The target was the DbpA RNA binding domain-containing protein from Lactobacillales.

Target sequence: MYFNGGKKKKLRAGDFVGTLTSIRDVSADDIGIITIQENVTYIEILNGKGPYVISEMQNRTVKGKTLKVRKARK

Starting nanobody, numbered sequentially along the chain: QVQLQESGGGSVQAGGSLTLSCAASGYTFSGFSMGWFRQAPGKENEGVAAISSSGGTTTYADSVKGRFTISRDNAKDTVYLRMNSLKPEDTAIYYCASWGYDPSIGGPAFYWGQGTQVTVSS

This is the structural model for those sequences.
């Protein structure tokens, strides 16, 4: 999964974990590799839940910020 | 106090092998997912591998697939990264990390280690 925010928005891995695990049927074990860069964040979603999480994130914020969320191309 | 302590770093020749260890304390390790991350000078942090709380699910960055293996021993509160076929591009500080729900703080948590240097020379 791709998020259009990273270190420059002062986003940390814990902020993403907190938001993602608030989604029904999503636990920490569904979260794989977390890569936070300057302007973007990539988070691997496991157990086939990627499309579900992308859909659920359309209505949620991370650390109070609305981010663009989509399937990562690379 | 929560601690993640990496060990096993060092210098090796290209093609060599190293195994990193990360010992956890101060929280319920068996309930948390674990991962390894790395950062080379002048580059962004990148995730390397992750393993679920039970050890039943593992995932790897494309750059390390087939060369690195993550594993965990919940009886010893330790996560491992076996690195084979090392390349100079693998040179970095390697960090272990842990994420999950921590009932002692009543919420989600993400814990970092202090890092261990891996240097691969050609």
């Amino acid at each position: 999964m791709y998020f259009n925010g990273g270190k420059k928005k002062k986003l940390r891995a814990g902020d993403f974990v907190g938001t993602l695990t608030s989604i029904r049927d999503v636990s920490a074990d569904d979260i794989g590799i977390i890569t936070i860069q300057e302007n973007v964040t990539y988070i691997e979603i496991l157990n086939g839940k990627g499309p579900y999480v992308i859909s659920e994130m359309q209505n949620r914020t991370v650390k109070g910020k609305t981010l663009k969320v989509r399937k990562a191309r690379k | 106090q929560v601690q993640l302590q990496e060990s096993g770093g060092g210098s090796v020749q290209a093609g060599g092998s190293l195994t990193l260890s990360c010992a956890a304390s101060g929280y319920t390790f068996s309930g948390f997912s674990m991962g390894w991350f790395r950062q080379a000078p002048g580059k962004e942090n990148e995730g390397v591998a992750a393993i679920s709380s039970s050890g039943g699910t593992t995932t790897y960055a494309d750059s390390v697939k087939g060369r690195f293996t993550i594993s965990r021993d919940n009886a010893k509160d330790t996560v491992y990264l076996r690195m084979n076929s090392l390349k100079p591009e693998d040179t970095a500080i390697y960090y272990c990390a842990s994420w999950g729900y921590d009932p002692s703080i009543g919420g989600p948590a993400f814990y970092w280690g202090q890092g261990t240097q891996v240097t691969v020379s050609s």

All structures and binding outcomes here were predicted by computation, and none was measured.

## Variant 1

S33->N/A50->M made the nanobody a poorer predicted binder. In CDR1, S33 had hydrogen-bonded to the target's D29 and A28 backbone, while A50 in CDR2 lay against target G32 and I33. The variant could not be placed reliably. Both replacements were larger, so crowding was plausible, but their effects could not be separated.

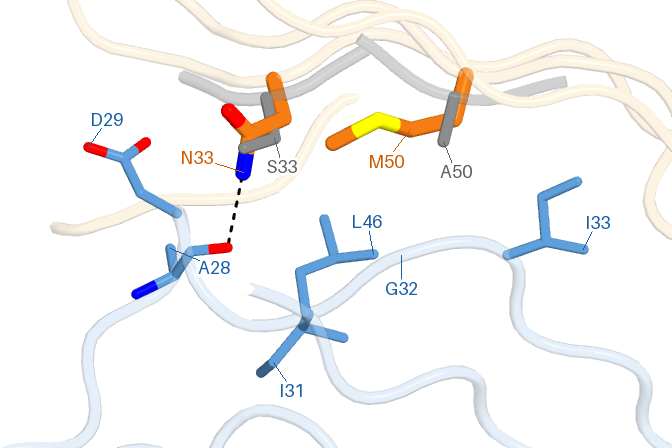
S33->N/A50->M near target A28, D29, G32 and I33, with old side chains gray, new ones orange and target residues blue. Here and below, any dashes link polar atoms that lie close in one sampled model; some don't hold up in repeat predictions, and the text doesn't count them.

## Variant 2

With G100->T/F110->L, both in CDR3, predicted affinity was much lower. G100 had only grazed target A28, whereas F110 had rested on target A13, G14 and I34. No dependable model of the complex emerged. Added bulk at 100, loss of the ring at 110, or both could have been responsible.

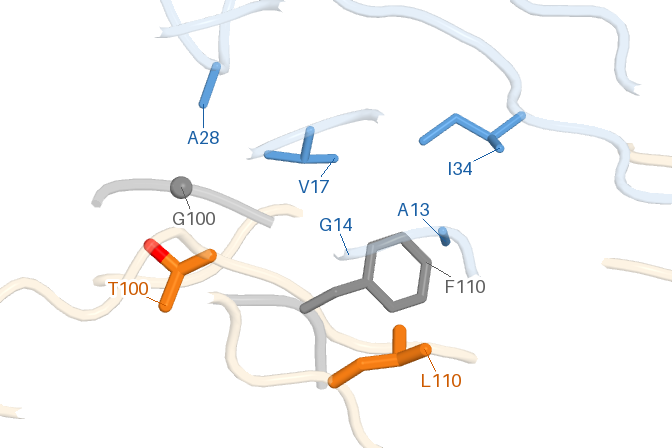
G100->T/F110->L beside target A13, G14, A28 and I34.

## Variant 3

S53->L in CDR2 weakened the modelled interaction. Serine had hydrogen-bonded to target D29 through both its backbone and its side chain. Leucine kept the backbone bond but could only lean against the aspartate, and a purely nonpolar group was probably a poor partner for that charge.

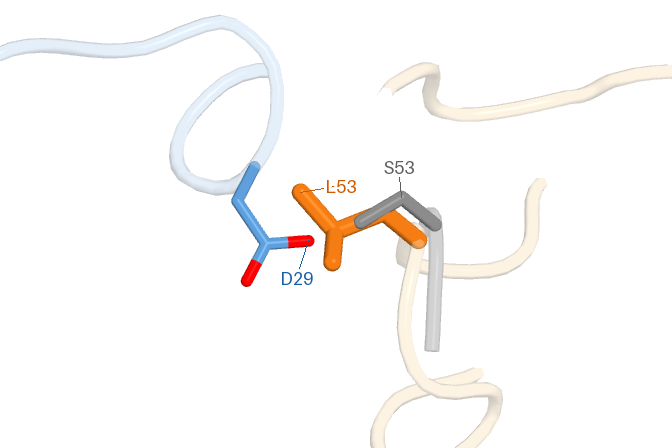
S53->L next to target D29.

## Variant 4

F110->L alone gave a poorer predicted binder. The phenylalanine had covered target A13, G14 and I34, and with leucine the binding position became uncertain. A flat ring may suit the shallow helix surface at target G14 better than a branched chain. The drop was smaller than in variant 2, suggesting that G100->T had added to that loss.

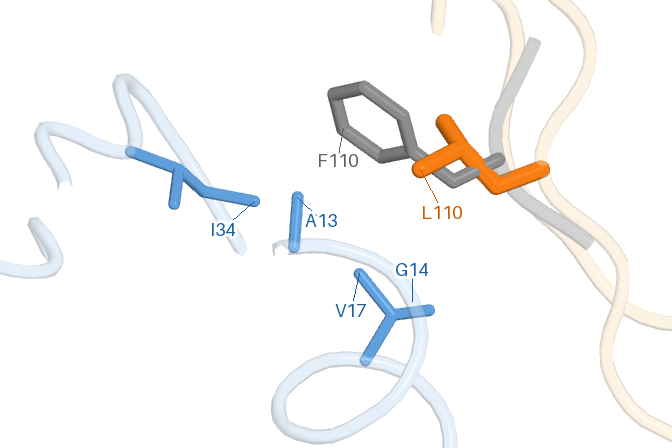
F110->L near target A13, G14, V17 and I34.

## Variant 5

W99->Y in CDR3 raised predicted affinity. Tryptophan had packed against target V17, A28 and I31 and hydrogen-bonded to the backbones of A28 and I31. Tyrosine kept that packing and the bond to I31.

Elsewhere, binder S33 settled against target A28, binder G47 formed a backbone-to-backbone bond with target I34, and binder E44 was no longer close to the like charge of target E38. The smaller ring may have let the nanobody seat better while still offering a hydrogen-bond donor. This variant became the best design so far.

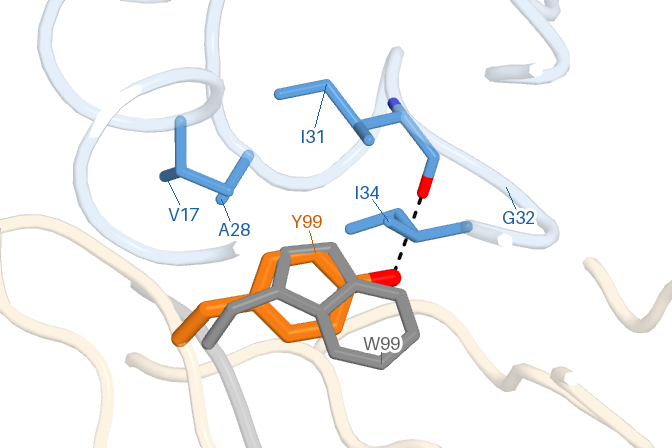
W99->Y among target V17, A28, I31, G32 and I34.

## Variant 6

The modelled interaction became much weaker with G31->L/G100->V. The binder's G31, in CDR1, had made no lasting contact with the target, and G100 had only brushed target A28. The variant had no trustworthy placement. Either glycine might have supplied room or backbone flexibility that its loop needed.

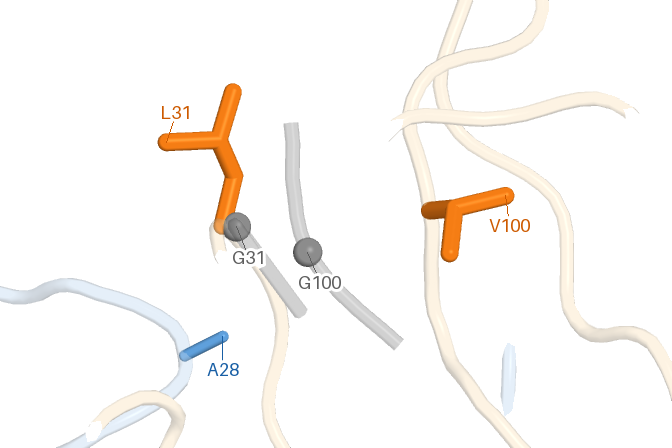
G31->L/G100->V laid onto the earlier design's pose, with target A28.

## Variant 7

S33->Y/Y99->Q produced a far poorer predicted binder. Binder S33 had hydrogen-bonded to target A28 and D29, and Y99 had sat against target V17, A28 and I31. The new contacts could not be modelled with confidence. A ring may have been too large at 33, and glutamine too polar for the hydrophobic patch at 99, but neither was tested alone.

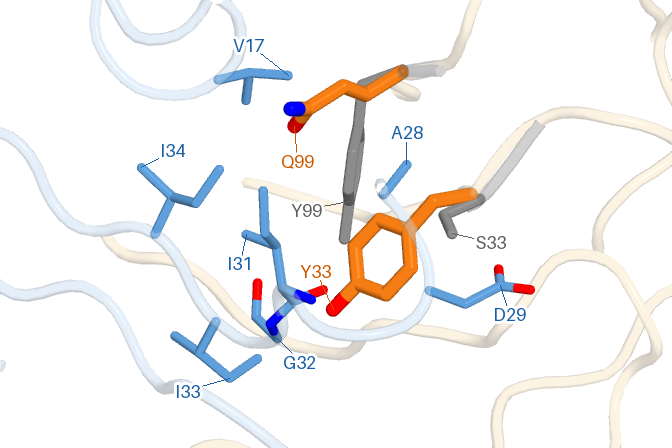
S33->Y/Y99->Q laid onto the earlier design's pose, near target V17, A28, D29 and I31.

## Variant 8

Predicted affinity was lower after P108->R in CDR3. Proline had lain against G18 in a target helix. Arginine instead reached target T21 and S22, touching both and hydrogen-bonding to T21. These new contacts apparently did not make up for losing a compact ring that fitted over the glycine and stiffened the loop.

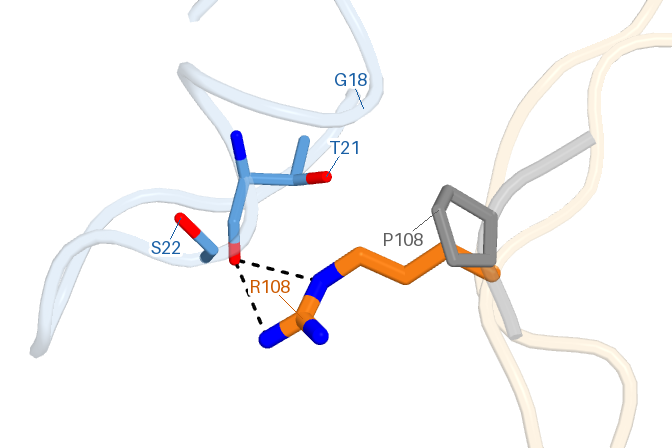
P108->R beside target G18, T21 and S22.

## Variant 9

A50->L sharply weakened the modelled interaction. Alanine had touched target G32, and leucine reached I33 as well. The binder's framework residues E44 and N45 gained contacts along target T35 to Q37, but binder S33 lost its bond to the target A28 backbone, binder E44 lost its bond to the target E38 backbone, and binder S52 left target D29. The larger side chain seemed to have levered the nanobody into a different fit.

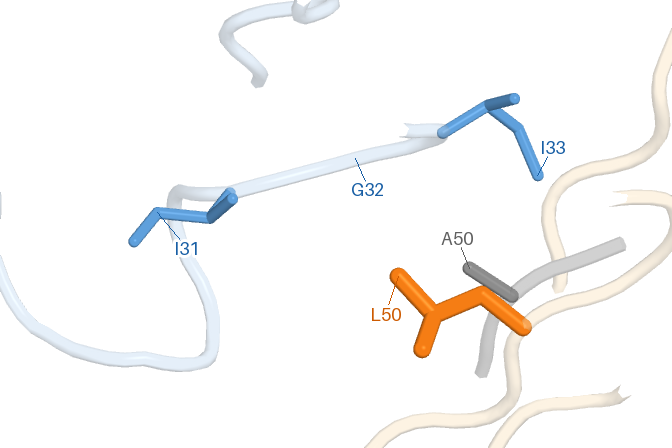
A50->L against target I31, G32 and I33.

## Variant 10

S53->K made a better predicted binder. Lysine kept the backbone hydrogen bond to target D29 and replaced serine's side-chain bond with packing against that residue. Leucine had made the same contacts and fared worse than serine, so the likely difference was lysine's positive charge near the aspartate. The best design so far now carried W99->Y/S53->K.

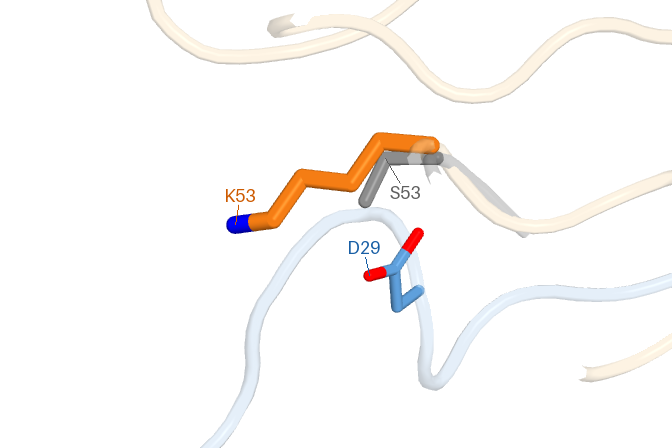
S53->K next to target D29.

## Variant 11

T57->S in CDR2 left predicted affinity much lower. Threonine had lightly touched target L46, while serine made no persistent contact, and the backbone bond from binder G47 to target T35 disappeared. The contacts did not readily explain so large a loss from one methyl group, although threonine's branching may have helped shape the loop.

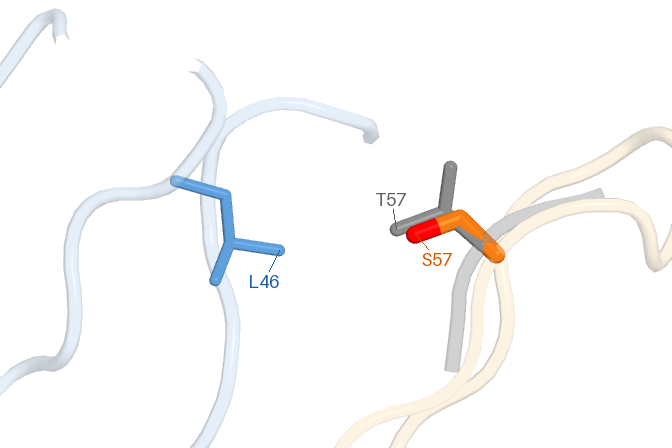
T57->S near target L46.

## Variant 12

With S52->L in CDR2, the nanobody was a much poorer predicted binder. Serine had rested against target D29, and leucine touched both D29 and L46. Binder N45 gained hydrogen bonds to target I36 and Q37, but binder S33 lost its packing on target A28 and its bonds to the A28 and D29 backbones. As at position 50, extra bulk appeared to displace CDR1 from the target helix.

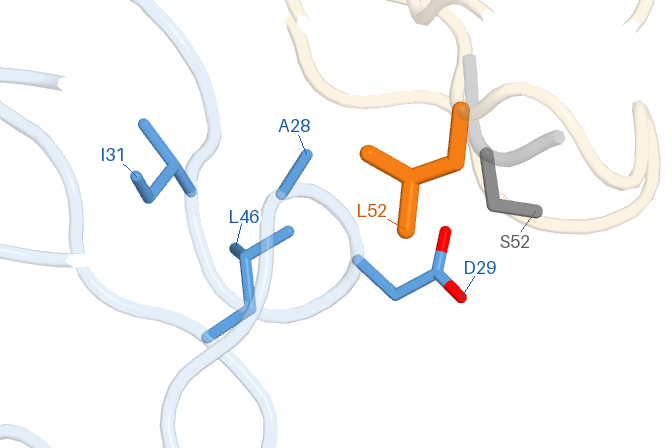
S52->L among target A28, D29, I31 and L46.

## Variant 13

T59->V in CDR2 made the modelled interaction far weaker. Threonine had packed against target G32, I33, E44 and L46 and hydrogen-bonded to the target's E44. Valine, similar in shape but lacking the hydroxyl, lost all contact with that glutamate. Binder G47 also lost its bond to target T35, and binder A50 left target G32. The position seemed to need a group able to hydrogen-bond.

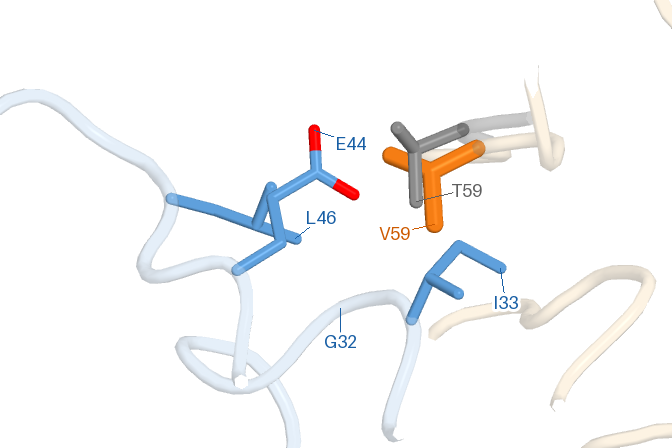
T59->V with target G32, I33, E44 and L46.

## Variant 14

Y99->L greatly reduced predicted affinity. Tyrosine had combined packing on target V17, A28 and I31 with a hydrogen bond to the I31 backbone, and the leucine variant gave no reliable complex. Hydrophobicity alone seemed insufficient here, since both tryptophan and tyrosine had offered an aromatic ring with a polar group.

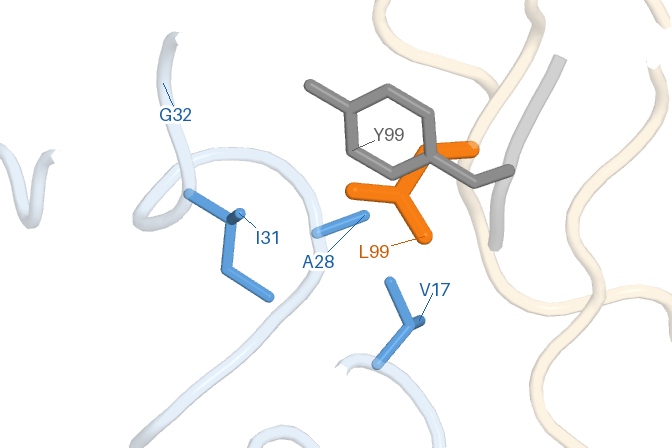
Y99->L near target V17, A28, I31 and G32.

## Variant 15

G100->I gave a far poorer predicted binder. Glycine had hardly touched target A28, yet replacing it alone left the docking uncertain. Every variant with a branched residue here had shown a large predicted loss, suggesting that CDR3 needed glycine's small size or backbone freedom beside Y99.

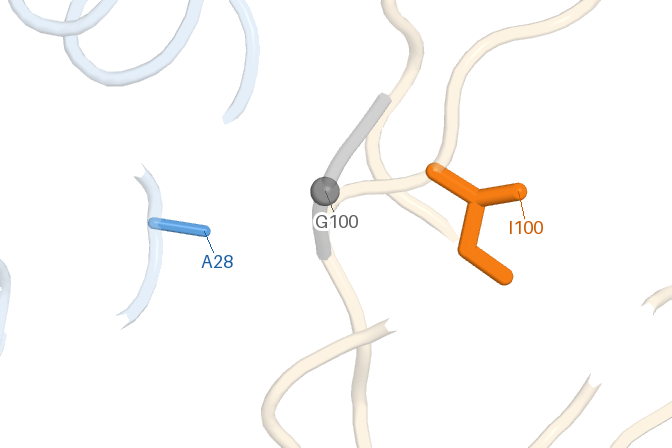
G100->I laid onto the earlier design's pose, with target A28.

## Variant 16

T59->D/F110->Y strengthened the modelled interaction. Aspartate kept threonine's packing but exchanged the hydrogen bond to target E44 for one to the target I33 backbone, while placing a negative charge near that glutamate. Tyrosine at 110 stayed on target A13 and G14 but lacked phenylalanine's contact with V17.

In the framework, binder N45 gained bonds to target I36 and Q37, and binder E44 packed against target E38. Binder F37 left target I34, and binder S33 lost some of its hold on target A28 and D29. This variant alone could not show which mutation helped, and both were carried into the best design so far.

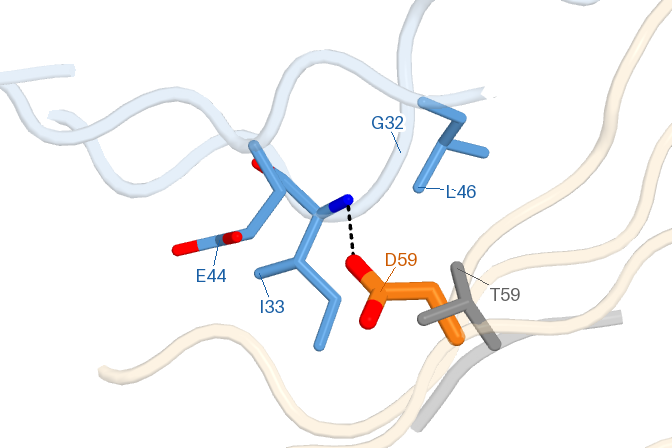
T59->D beside target G32, I33, E44 and L46.

## Variant 17

Predicted affinity fell steeply with S33->T. Threonine kept serine's bond to the target A28 backbone and added packing on A28 and a hydrogen bond to target D29. However, binder Y99 lost its own contact with A28. The extra methyl group may have crowded that important neighbour, though the contacts explained the size of the drop poorly.

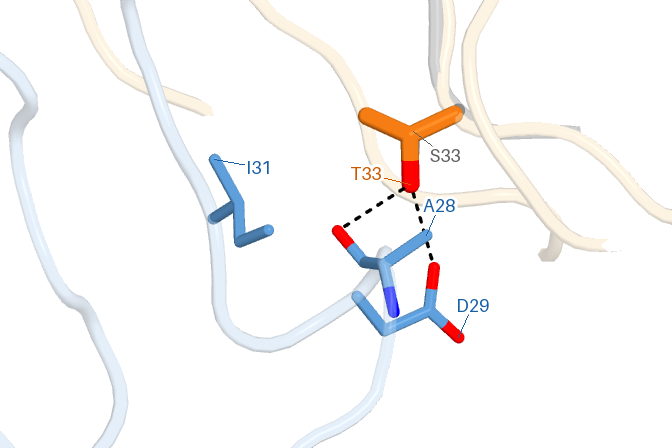
S33->T near target A28, D29 and I31.

## Variant 18

D59->T left predicted affinity about the same. Threonine restored the hydrogen bond to target E44 and removed the like-charge pairing, but gave up the bond to the target I33 backbone and packing on target G32 and L46. Binder K53 also lost its backbone bond to target D29.

Because this variant kept Y110, the gain in variant 16 probably came mainly from F110->Y, although the contacts did not reveal why. D59 was retained.

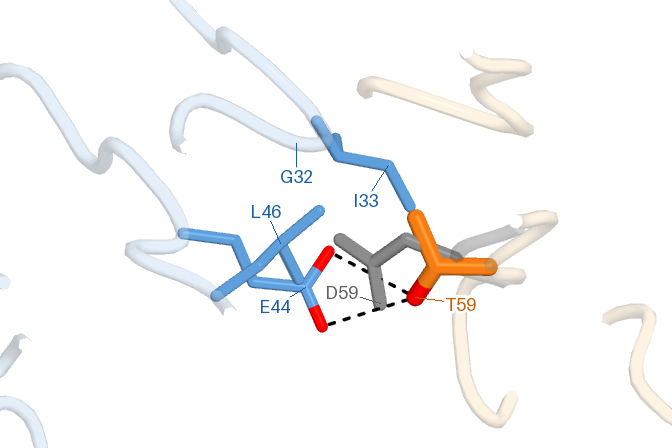
D59->T beside target G32, I33, E44 and L46.

## Final design

The best design overall was variant 16, carrying S53->K/T59->D/W99->Y/F110->Y. It was a far better predicted binder than the starting nanobody, and its interface was modelled with confidence. In that model, binder K53 formed a salt bridge with target D29, while binder Y99 also touched target I34 and hydrogen-bonded to the target G32 backbone.

Final sequence: QVQLQESGGGSVQAGGSLTLSCAASGYTFSGFSMGWFRQAPGKENEGVAAISKSGGTTDYADSVKGRFTISRDNAKDTVYLRMNSLKPEDTAIYYCASYGYDPSIGGPAYYWGQGTQVTVSS

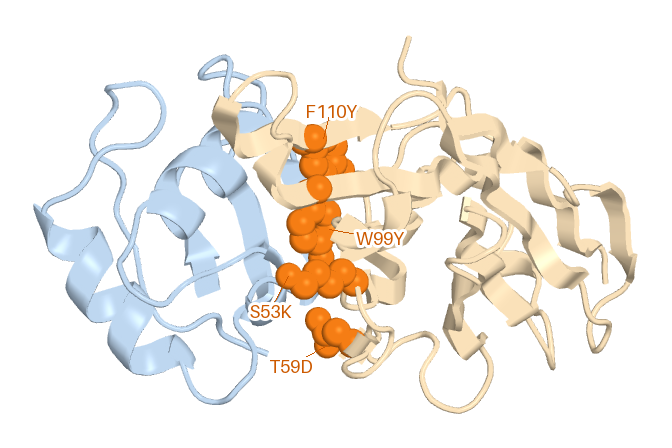
The whole final complex, with the target pale blue, the binder pale orange and side chains that differ from the start as orange spheres.

## What the predictions favor

The predictions favored aromatic side chains at two CDR3 positions. Tyrosine did best at 99, covering target V17, A28, I31 and I34 while bonding to the backbone, and it was also preferred at 110, over target A13 and G14. Leucine suited neither position. Nearby, the models preferred glycine at 100 and proline at 108, against target G18.

In CDR2, they favored a positive charge at 53, facing target D29, and a small hydrogen-bonding residue at 59, where aspartate and threonine did similarly and valine did much worse. Threonine was preferred to serine at 57. The framework residues E44, N45 and G47 completed the modelled interface by hydrogen-bonding along target T35 to E38.

The main thing to avoid was added bulk at the binder's S33, A50, S52 and G100. Larger residues there lowered predicted affinity even when they made new contacts, probably because they disturbed the close fit around target A28 to I33.